# A minibinder at the loops of ribosome biogenesis GTPase A

An arginine sits in a loop of our target, between an isoleucine and a pair of acidic residues, offering a binder a charged tip, a long aliphatic stalk and a backbone for hydrogen bonds. The target is ribosome biogenesis GTPase A from Eubacteriales.

Here is its sequence: MALRIHWYPGHMSKARRIIKENIRLVDLVIELRDARIPRSSANPEFELLSRNKERMILLNKKDLADPAKTQEWIDYFMTQGVRGQALNCLNASDIRELKKTIIQTAGQKQKAVKERKGIRKAIRIMVVGIPNVGKSTLINRLAGGAKARTEDRPGVTRGKQWVKIHPFIDLLDTPGLLWPKSDDQNAMLNLAFIGSIRDEIIDLVELANTFLDTIMDRYPGPVAARYKLENIEGMKGYQLLEVICKNQGWIRTGGIPDLERGAKQLLNDFRSGRLGGITLETP

We begin with this helical minibinder of 65 residues: MTEYEMLKRSLEKNKGNIERFLRKARKKTGDKSLSFEPDDIEDFLEFIFNEMSTEEFIKRIRERR

Backbone model:
Amino acid sequence: MALRIHWYPGHMSKARRIIKENIRLVDLVIELRDARIPRSSANPEFELLSRNKERMILLNKKDLADPAKTQEWIDYFMTQGVRGQALNCLNASDIRELKKTIIQTAGQKQKAVKERKGIRKAIRIMVVGIPNVGKSTLINRLAGGAKARTEDRPGVTRGKQWVKIHPFIDLLDTPGLLWPKSDDQNAMLNLAFIGSIRDEIIDLVELANTFLDTIMDRYPGPVAARYKLENIEGMKGYQLLEVICKNQGWIRTGGIPDLERGAKQLLNDFRSGRLGGITLETP
Amino acid sequence: MTEYEMLKRSLEKNKGNIERFLRKARKKTGDKSLSFEPDDIEDFLEFIFNEMSTEEFIKRIRERR
């Protein structure tokens, strides 16, 4: 299956310009990705824009991903010199640990500044990510549900808004939206699987067939258990979807499998974690 | 190339996705007059990636008429 989505060049240029202007104002750039698709939810331009900046990668929605695969990705990022951390941004303990990690990551830089000026300075951070990785939710949870707006300060770009999320952490309140790479068909397919692309523009039956083809080698047990599948070795996704529909009673008049309903339910089960933690990519 | 020509070109490149959306949206809403103009493409891309709700998107394309 191939998804072809073409960006308007103005969208790409505007987002890039905003990030370039803001990245120089911060000490640490945090890229938020989806733990189920760490490669496909990345933006290649961010790596270029941030390569001379302290950075970390957050794998959000860890509760929906395979924990062993999440650890493999974190280990991989470490080999690339980038700190990785998994979280569920709705979990208060995970938010507290993230704040601790941010402070620790910036500690050497803060120590040097304190030694020269005799004062402790808040670490300035920004969060970036493609649509639907949970960026707005993370920002709201970091702010603690109440926004503390700081005034523009001397030596800081006027008109920029900062939110104090910890006595020693200031968050730049700005769009950090990156767009996915439109010419990477595997990335677009993975975004479709996790629901980051509107189902209204997708052939859901074809997507579901492709999803089953993608995961049954690695995750046959959870799918079989969820839909009571037996004797399914060697079946293609389109065959499996028919069996799922029959086993679940998703049948149209005349005994025909209701494939559209089956596709929707299968993808919703995956997206909501009812198939267990599933990760679509390895390092 | 003018901004309008860039928008029109982007509309043409997304034609298949647009036609798929319009077919489903016309059926669901009963509004057979739903259509796209070049100026709708930025909102459509935000809609595709769930940065805008279906209801807000339909409202915007109607209001632009």
């Amino acid at each position: 299956m191939a998804l072809r989505i073409h960006w308007y060049p103005g969208h790409m240029s505007k987002a890039r310009r905003i990030i370039k202007e803001n990245i120089r104002l911060v000490d640490l750039v945090i890229e938020l990705r989806d733990a189920r698709i760490p490669r496909s939810s990345a933006n290649p331009e961010f790596e270029l824009l941030s390569r001379n900046k302290e950075r970390m990668i957050l794998l959000n929605k860890k509760d929906l991903a395979d924990p062993a695969k999440t650890q493999e990705w974190i280990d991989y990022f470490m080999t690339q010199g980038v700190r990785g951390q998994a979280l569920n941004c709705l979990n208060a303990s995970d938010i507290r640990e993230l704040k601790k990690t941010i402070i620790q990551t910036a500690g050497q830089k803060q120590k040097a500044v304190k030694e020269r000026k005799g004062i402790r300075k808040a670490i300035r951070i920004m969060v970036v990510g493609i649509p639907n990785v949970g960026k707005s939710t993370l920002i709201n949870r970091l702010a603690g549900g109440a926004k503390a707006r700081t005034e523009d300060r001397p030596g800081v770009t006027r008109g920029k808004q900062w939110v104090k999320i910890h006595p020693f952490i200031d968050l730049l309140d700005t769009p950090g939206l990156l767009w996915p790479k439109s010419d990477d068909q595997n990335a677009m397919l993975n975004l479709a699987f996790i629901g980051s692309i509107r189902d209204e523009i997708i052939d859901l039956v074809e997507l579901a067939n492709t999803f089953l083809d993608t995961i049954m080698d690695r995750y046959p047990g959870p799918v079989a258990a969820r839909y009571k599948l037996e004797n399914i070795e060697g079946m293609k996704g389109y065959q499996l979807l028919e069996v799922i529909c029959k086993n679940q009673g998703w049948i149209r008049t005349g005994g025909i499998p209701d494939l559209e309903r089956g596709a929707k339910q299968l993808l919703n089960d995956f997206r909501s974690g009812r198939l267990g933690g599933i990760t679509l990519e390895t390092p | 190339m003018t901004e309008y020509e860039m928008l029109k070109r982007s509309l043409e490149k997304n034609k298949g996705n647009i036609e798929r959306f319009l077919r489903k949206a016309r059926k669901k809403t009963g509004d057979k007059s739903l259509s796209f103009e070049p100026d709708d493409i930025e909102d459509f891309l935000e809609f595709i990636f769930n940065e805008m709700s279906t209801e807000e998107f339909i409202k915007r394309i109607r209001e632009r008429r």

Every structure and every effect on binding we discuss is computed rather than measured. Each mutant is built on the running best and compared with it.

## The target's aromatic patch and arginine loop

We open with p.Phe21Lys + p.Leu45Tyr, which is predicted to be severely damaging. In the starting binder, Phe21 on helix 1 grazes target Ile201, while Leu45 on helix 2 lies against target Trp7 and Tyr8. The mutant cannot be placed reliably. A charge beside isoleucine or a bulky ring among aromatics could be responsible, but we cannot separate them.

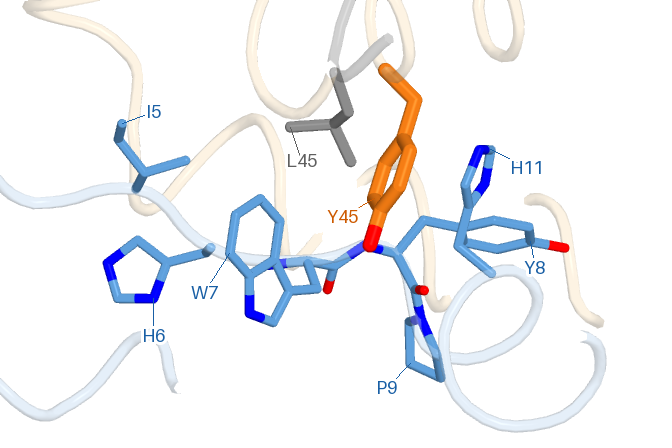
Here p.Leu45Tyr is laid onto the earlier pose near target Trp7 and Tyr8, with the old side chain gray, the new one orange and target residues blue. Only one of the repeated predictions is pictured each time, with dashes for its possible hydrogen bonds; only those that persist from model to model count as bonds in the text.

With p.Asn50Val, the modelled interaction gets stronger, and this becomes the running best. Asn50, in the binder loop after helix 2, hydrogen-bonds to our arginine, target Arg198. Valine gives up that bond and rests along target Ser196, Ile197 and Arg198. The broader packing seems to outweigh both this loss and that of binder Phe49's backbone bond to target Asn132.

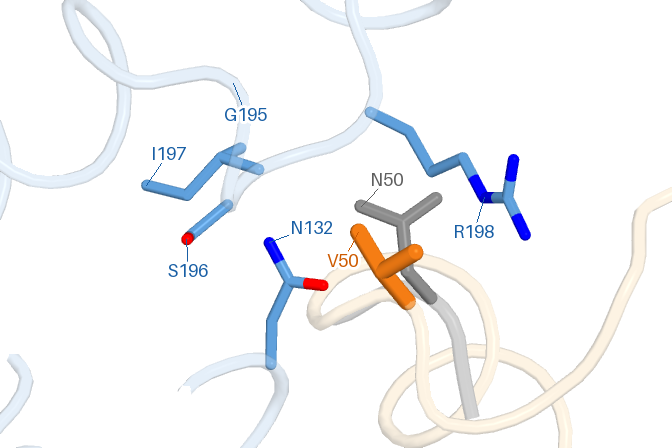
We see p.Asn50Val beside target Ser196, Ile197 and Arg198.

## Along the target's N-terminal segment

The mutant p.Asn14Val + p.Phe44Leu + p.Phe47Ile comes out far behind in the prediction. Beforehand, binder Asn14 bonds to the backbone of target His6, binder Phe44 meets target Ile201, and binder Phe47 engages target Arg198 and Glu200. Afterwards, no dependable pose emerges. An amide and both rings disappear together, so the blame stays unassigned.

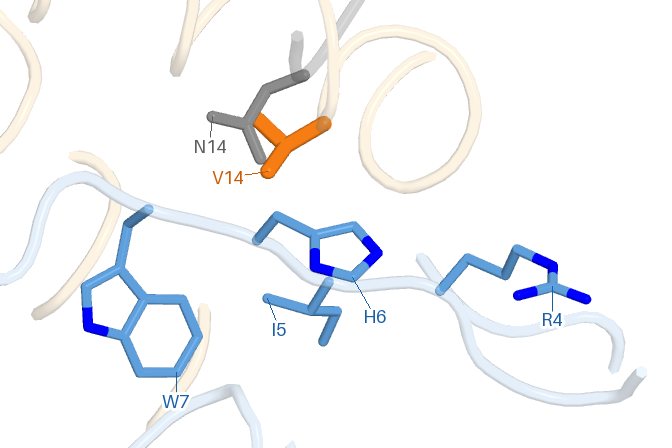
This view shows p.Asn14Val with target Ile5, His6 and Trp7.

Next, p.Leu7Met is predicted to be tolerated, with no real change, and is not kept. Both side chains lean from helix 1 onto target Tyr8, as we might expect of similarly sized hydrophobic residues. Binder Glu3 also gains packing there, to no evident benefit.

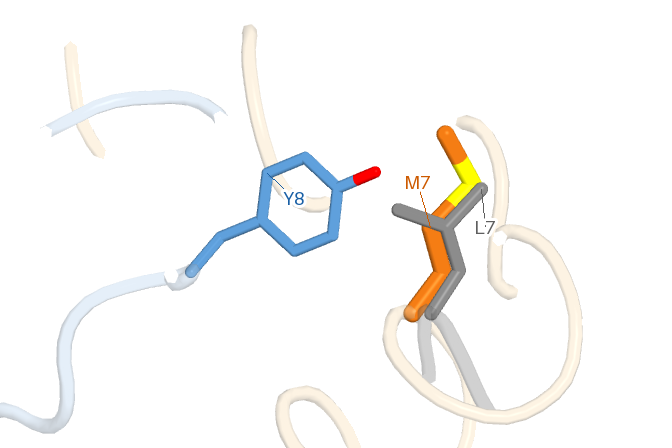
Target Tyr8 appears beside p.Leu7Met.

The mutant p.Asn14Phe is predicted to bind more weakly. The ring cannot reproduce asparagine's hydrogen bond to target His6 and settles on target Ile5 instead. The pose shifts: helix 2 gains contacts, but binder Leu7 leaves target Tyr8 and binder Asn17 loses its bond to target Arg4. Asn14 may therefore help hold helix 1 in register.

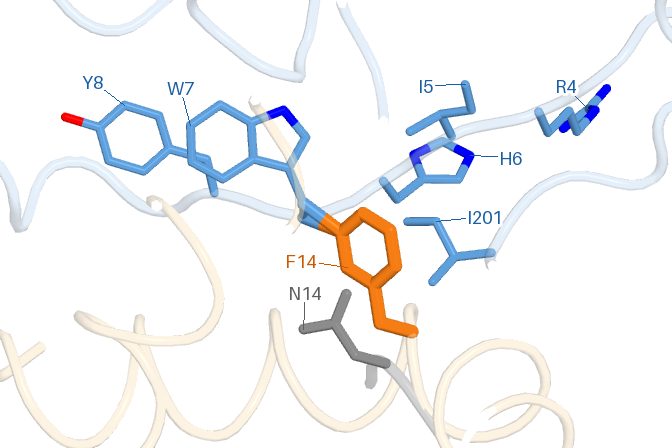
We see p.Asn14Phe among target Arg4, Ile5, His6 and Tyr8.

Now take p.Leu7Lys, which is predicted to be advantageous and is carried forward. Lysine lies against target Tyr8 just as leucine does, and binder Ile41 now joins it. Lysine can offer an aromatic ring both methylene groups and a positive charge, although the contacts alone do not explain why it outperforms leucine and methionine.

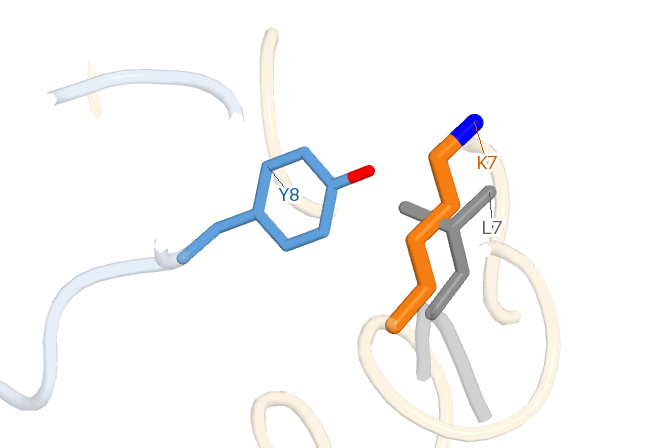
This close-up shows p.Leu7Lys at target Tyr8.

## Around target Ile201

The substitution p.Arg20Ile leaves predicted binding essentially unchanged, so the running best stands. Arg20 on binder helix 1 bonds to the backbone of target Ile201 and lies along target Ile201, Ile202 and Asp203. The new side chain keeps only the isoleucine contacts, where hydrophobic packing may make up for the missing bond.

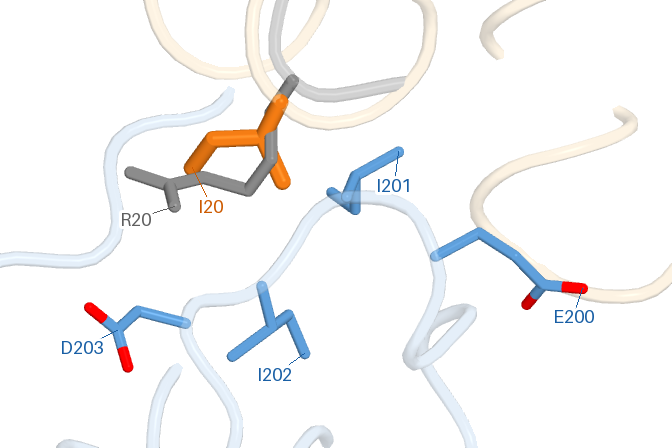
Here p.Arg20Ile faces target Ile201, Ile202 and Asp203.

The combination p.Arg20Ile + p.Ile48Ala comes out ahead in the prediction, and both substitutions stay. On helix 2, alanine surrenders Ile48's packing against target Ile5 and Ile201 but preserves its backbone bond with target Arg198. Binder Ile20 now also reaches target Asp203, binder Leu45 reaches target Trp179, and binder Phe47 reaches target Ile201. Since p.Arg20Ile alone is neutral, the gain points to Ala48, at least alongside Ile20. Perhaps a smaller residue lets its neighbours settle closer.

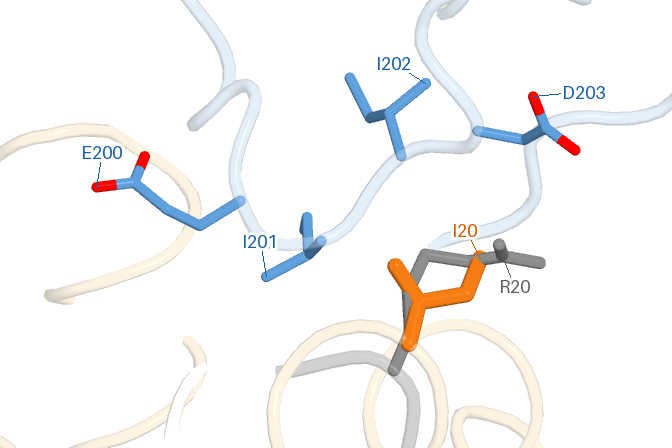
We see p.Arg20Ile in the double mutant, with target Glu200 through Asp203.

Then p.Asn14Leu + p.Asn17Arg + p.Lys24Glu is predicted to destabilize the complex greatly. Binder Leu14 trades target His6 for Ile5. Binder Arg17 touches target Leu3 and Ile201 but lacks asparagine's bond to target Arg4. Binder Lys24 bonds to the backbone of target Asp199 and Ile202, whereas glutamate finds no lasting partner, plausibly repelled by this acidic stretch. Helix 1 loses hydrogen bonds at every changed position, so no single substitution can be blamed.

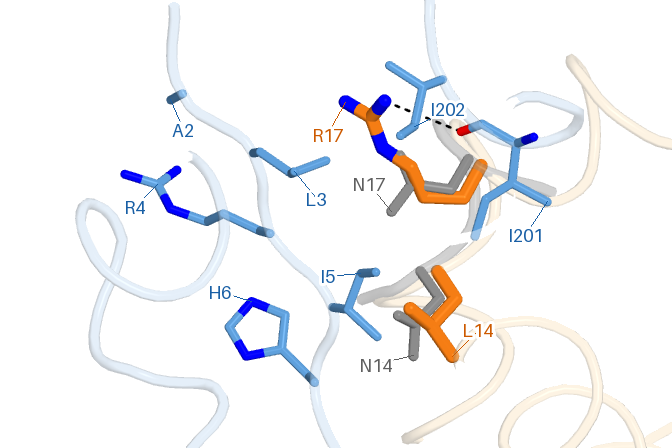
This view shows p.Asn14Leu + p.Asn17Arg with target Leu3, Ile5, His6 and Ile201.

## The end of helix 2, near target Pro131

The mutant p.Ala48Ser + p.Phe49Val + p.Glu51Met is predicted to bind more tightly and becomes the running best. Binder Ser48 keeps the backbone bond with target Arg198. Binder Phe49 spreads over target Ile5, Trp179, Pro180, Met188 and Ile197, while valine sits against target Trp7, Pro131 and Trp179. Binder Met51 retains glutamate's contact with target Pro131 and adds target Leu177, a natural partner for a nonpolar chain. Some contacts lapse elsewhere, but binder Glu46 gains a hydrogen bond to target His11. The credit belongs to the set.

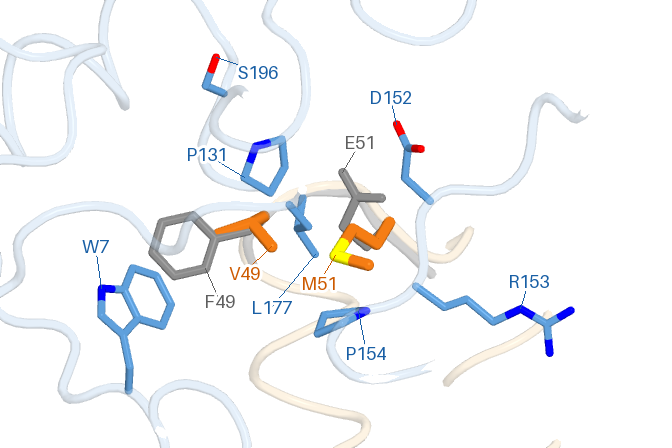
Here p.Phe49Val + p.Glu51Met appears with target Trp7, Pro131 and Leu177.

## Across the face of helix 1

With p.Glu3Tyr + p.Ile20Lys + p.Phe44Leu, the modelled interaction gets much weaker. In the running best, Glu3 only skims target Tyr8, while binder Ile20 and Phe44 both rest on target Ile201. Disturbing that hydrophobic cluster is a possible cause, but the mutant's placement is too uncertain to tell.

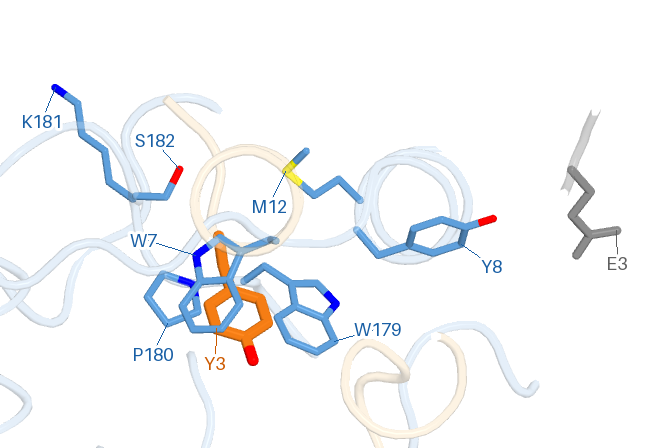
We see p.Glu3Tyr laid onto the earlier pose near target Trp7, Tyr8 and Trp179.

The single substitution p.Asn14Tyr is predicted to be damaging. Tyrosine still bonds to the backbone of target His6, yet, like phenylalanine, it transfers its packing to target Ile5. A hydrogen bond alone thus seems insufficient, and asparagine's compact fit probably matters too.

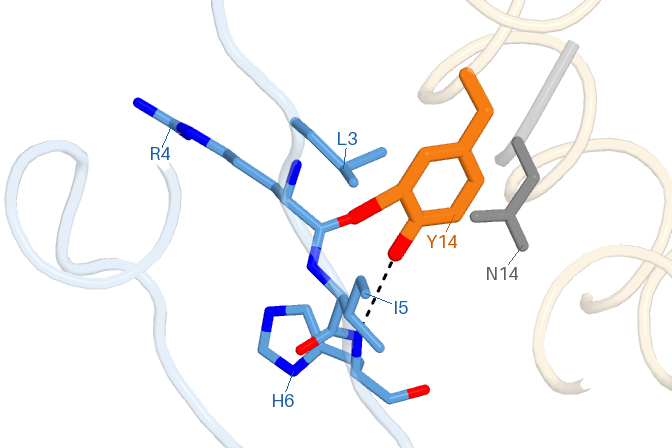
Target Ile5 and His6 are drawn beside p.Asn14Tyr.

The combination p.Ser10Trp + p.Ile20Leu + p.Val49Phe falls far behind in the prediction. Where binder Ser10 hardly reaches the target, tryptophan engages target His6 and Tyr8. Binder Leu20 adds target Asp203, and binder Phe49 covers more hydrophobic surface but loses the backbone bond to target Asn132. Binder Glu46 also loses its bond to target His11. The added bulk may displace useful polar contacts, though no one substitution is isolated.

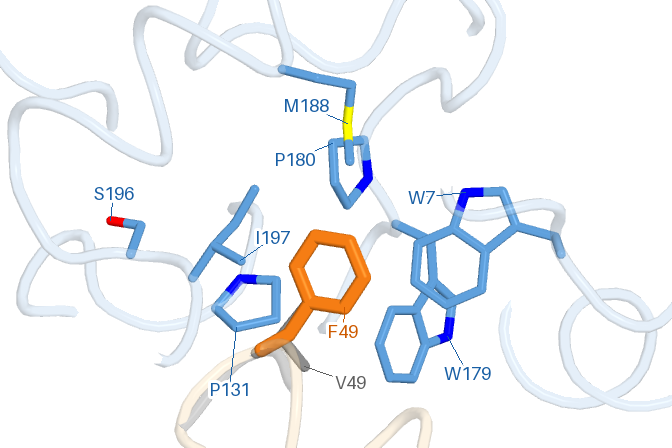
This close-up shows p.Val49Phe among target Trp7, Pro131, Trp179 and Met188.

For p.Ile20Ala, the prediction is weaker binding. Binder Ile20 covers target Ile201 and Ile202, whereas alanine merely brushes target Glu200 and Ile201, and binder Phe47 loses its hold on that same pair. As arginine and isoleucine perform alike here, the position appears to need reach.

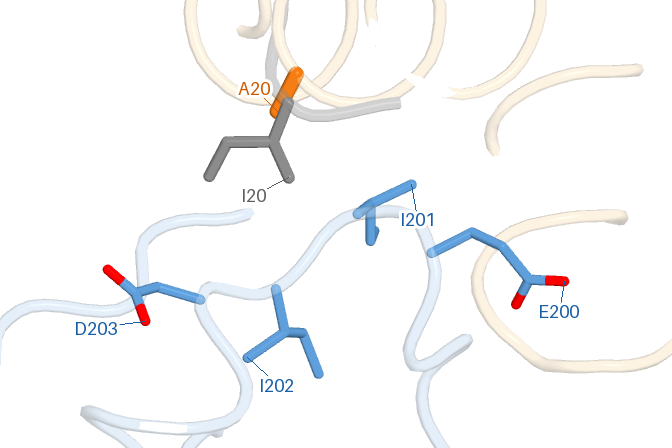
Here p.Ile20Ala is shown with target Glu200, Ile201 and Ile202.

## The whole interface

The overall best carries p.Leu7Lys + p.Arg20Ile + p.Ile48Ser + p.Phe49Val + p.Asn50Val + p.Glu51Met. It comes out far ahead of the start in the prediction, with a confidently modelled interface.

Here is its sequence: MTEYEMKKRSLEKNKGNIEIFLRKARKKTGDKSLSFEPDDIEDFLEFSVVMMSTEEFIKRIRERR

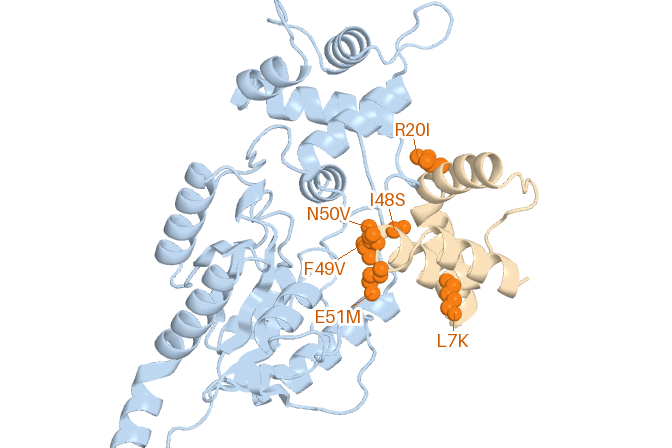
The whole complex shows the target in pale blue and the binder in pale orange, with side chains that differ from the start as orange spheres.

So what does this target want? On binder helix 1, the predictions favor lysine at 7 against target Tyr8, compact asparagine at 14 against target His6, and a side chain at 20 large enough to reach target Ile201 and Ile202. They also support keeping binder Asn17 and Lys24 for bonds to the target backbone, and binder Phe21, Phe44, Leu45 and Phe47 for packing, although these are tested only in combinations.

Around the end of helix 2, the predictions favor a small residue at binder position 48, its backbone bonded to target Arg198, followed by moderately sized nonpolar residues at 49 to 51. They disfavor aromatic rings at 14 and alanine at 20 and, less certainly, an acid at 24 or extra bulk that comes at the cost of hydrogen bonds.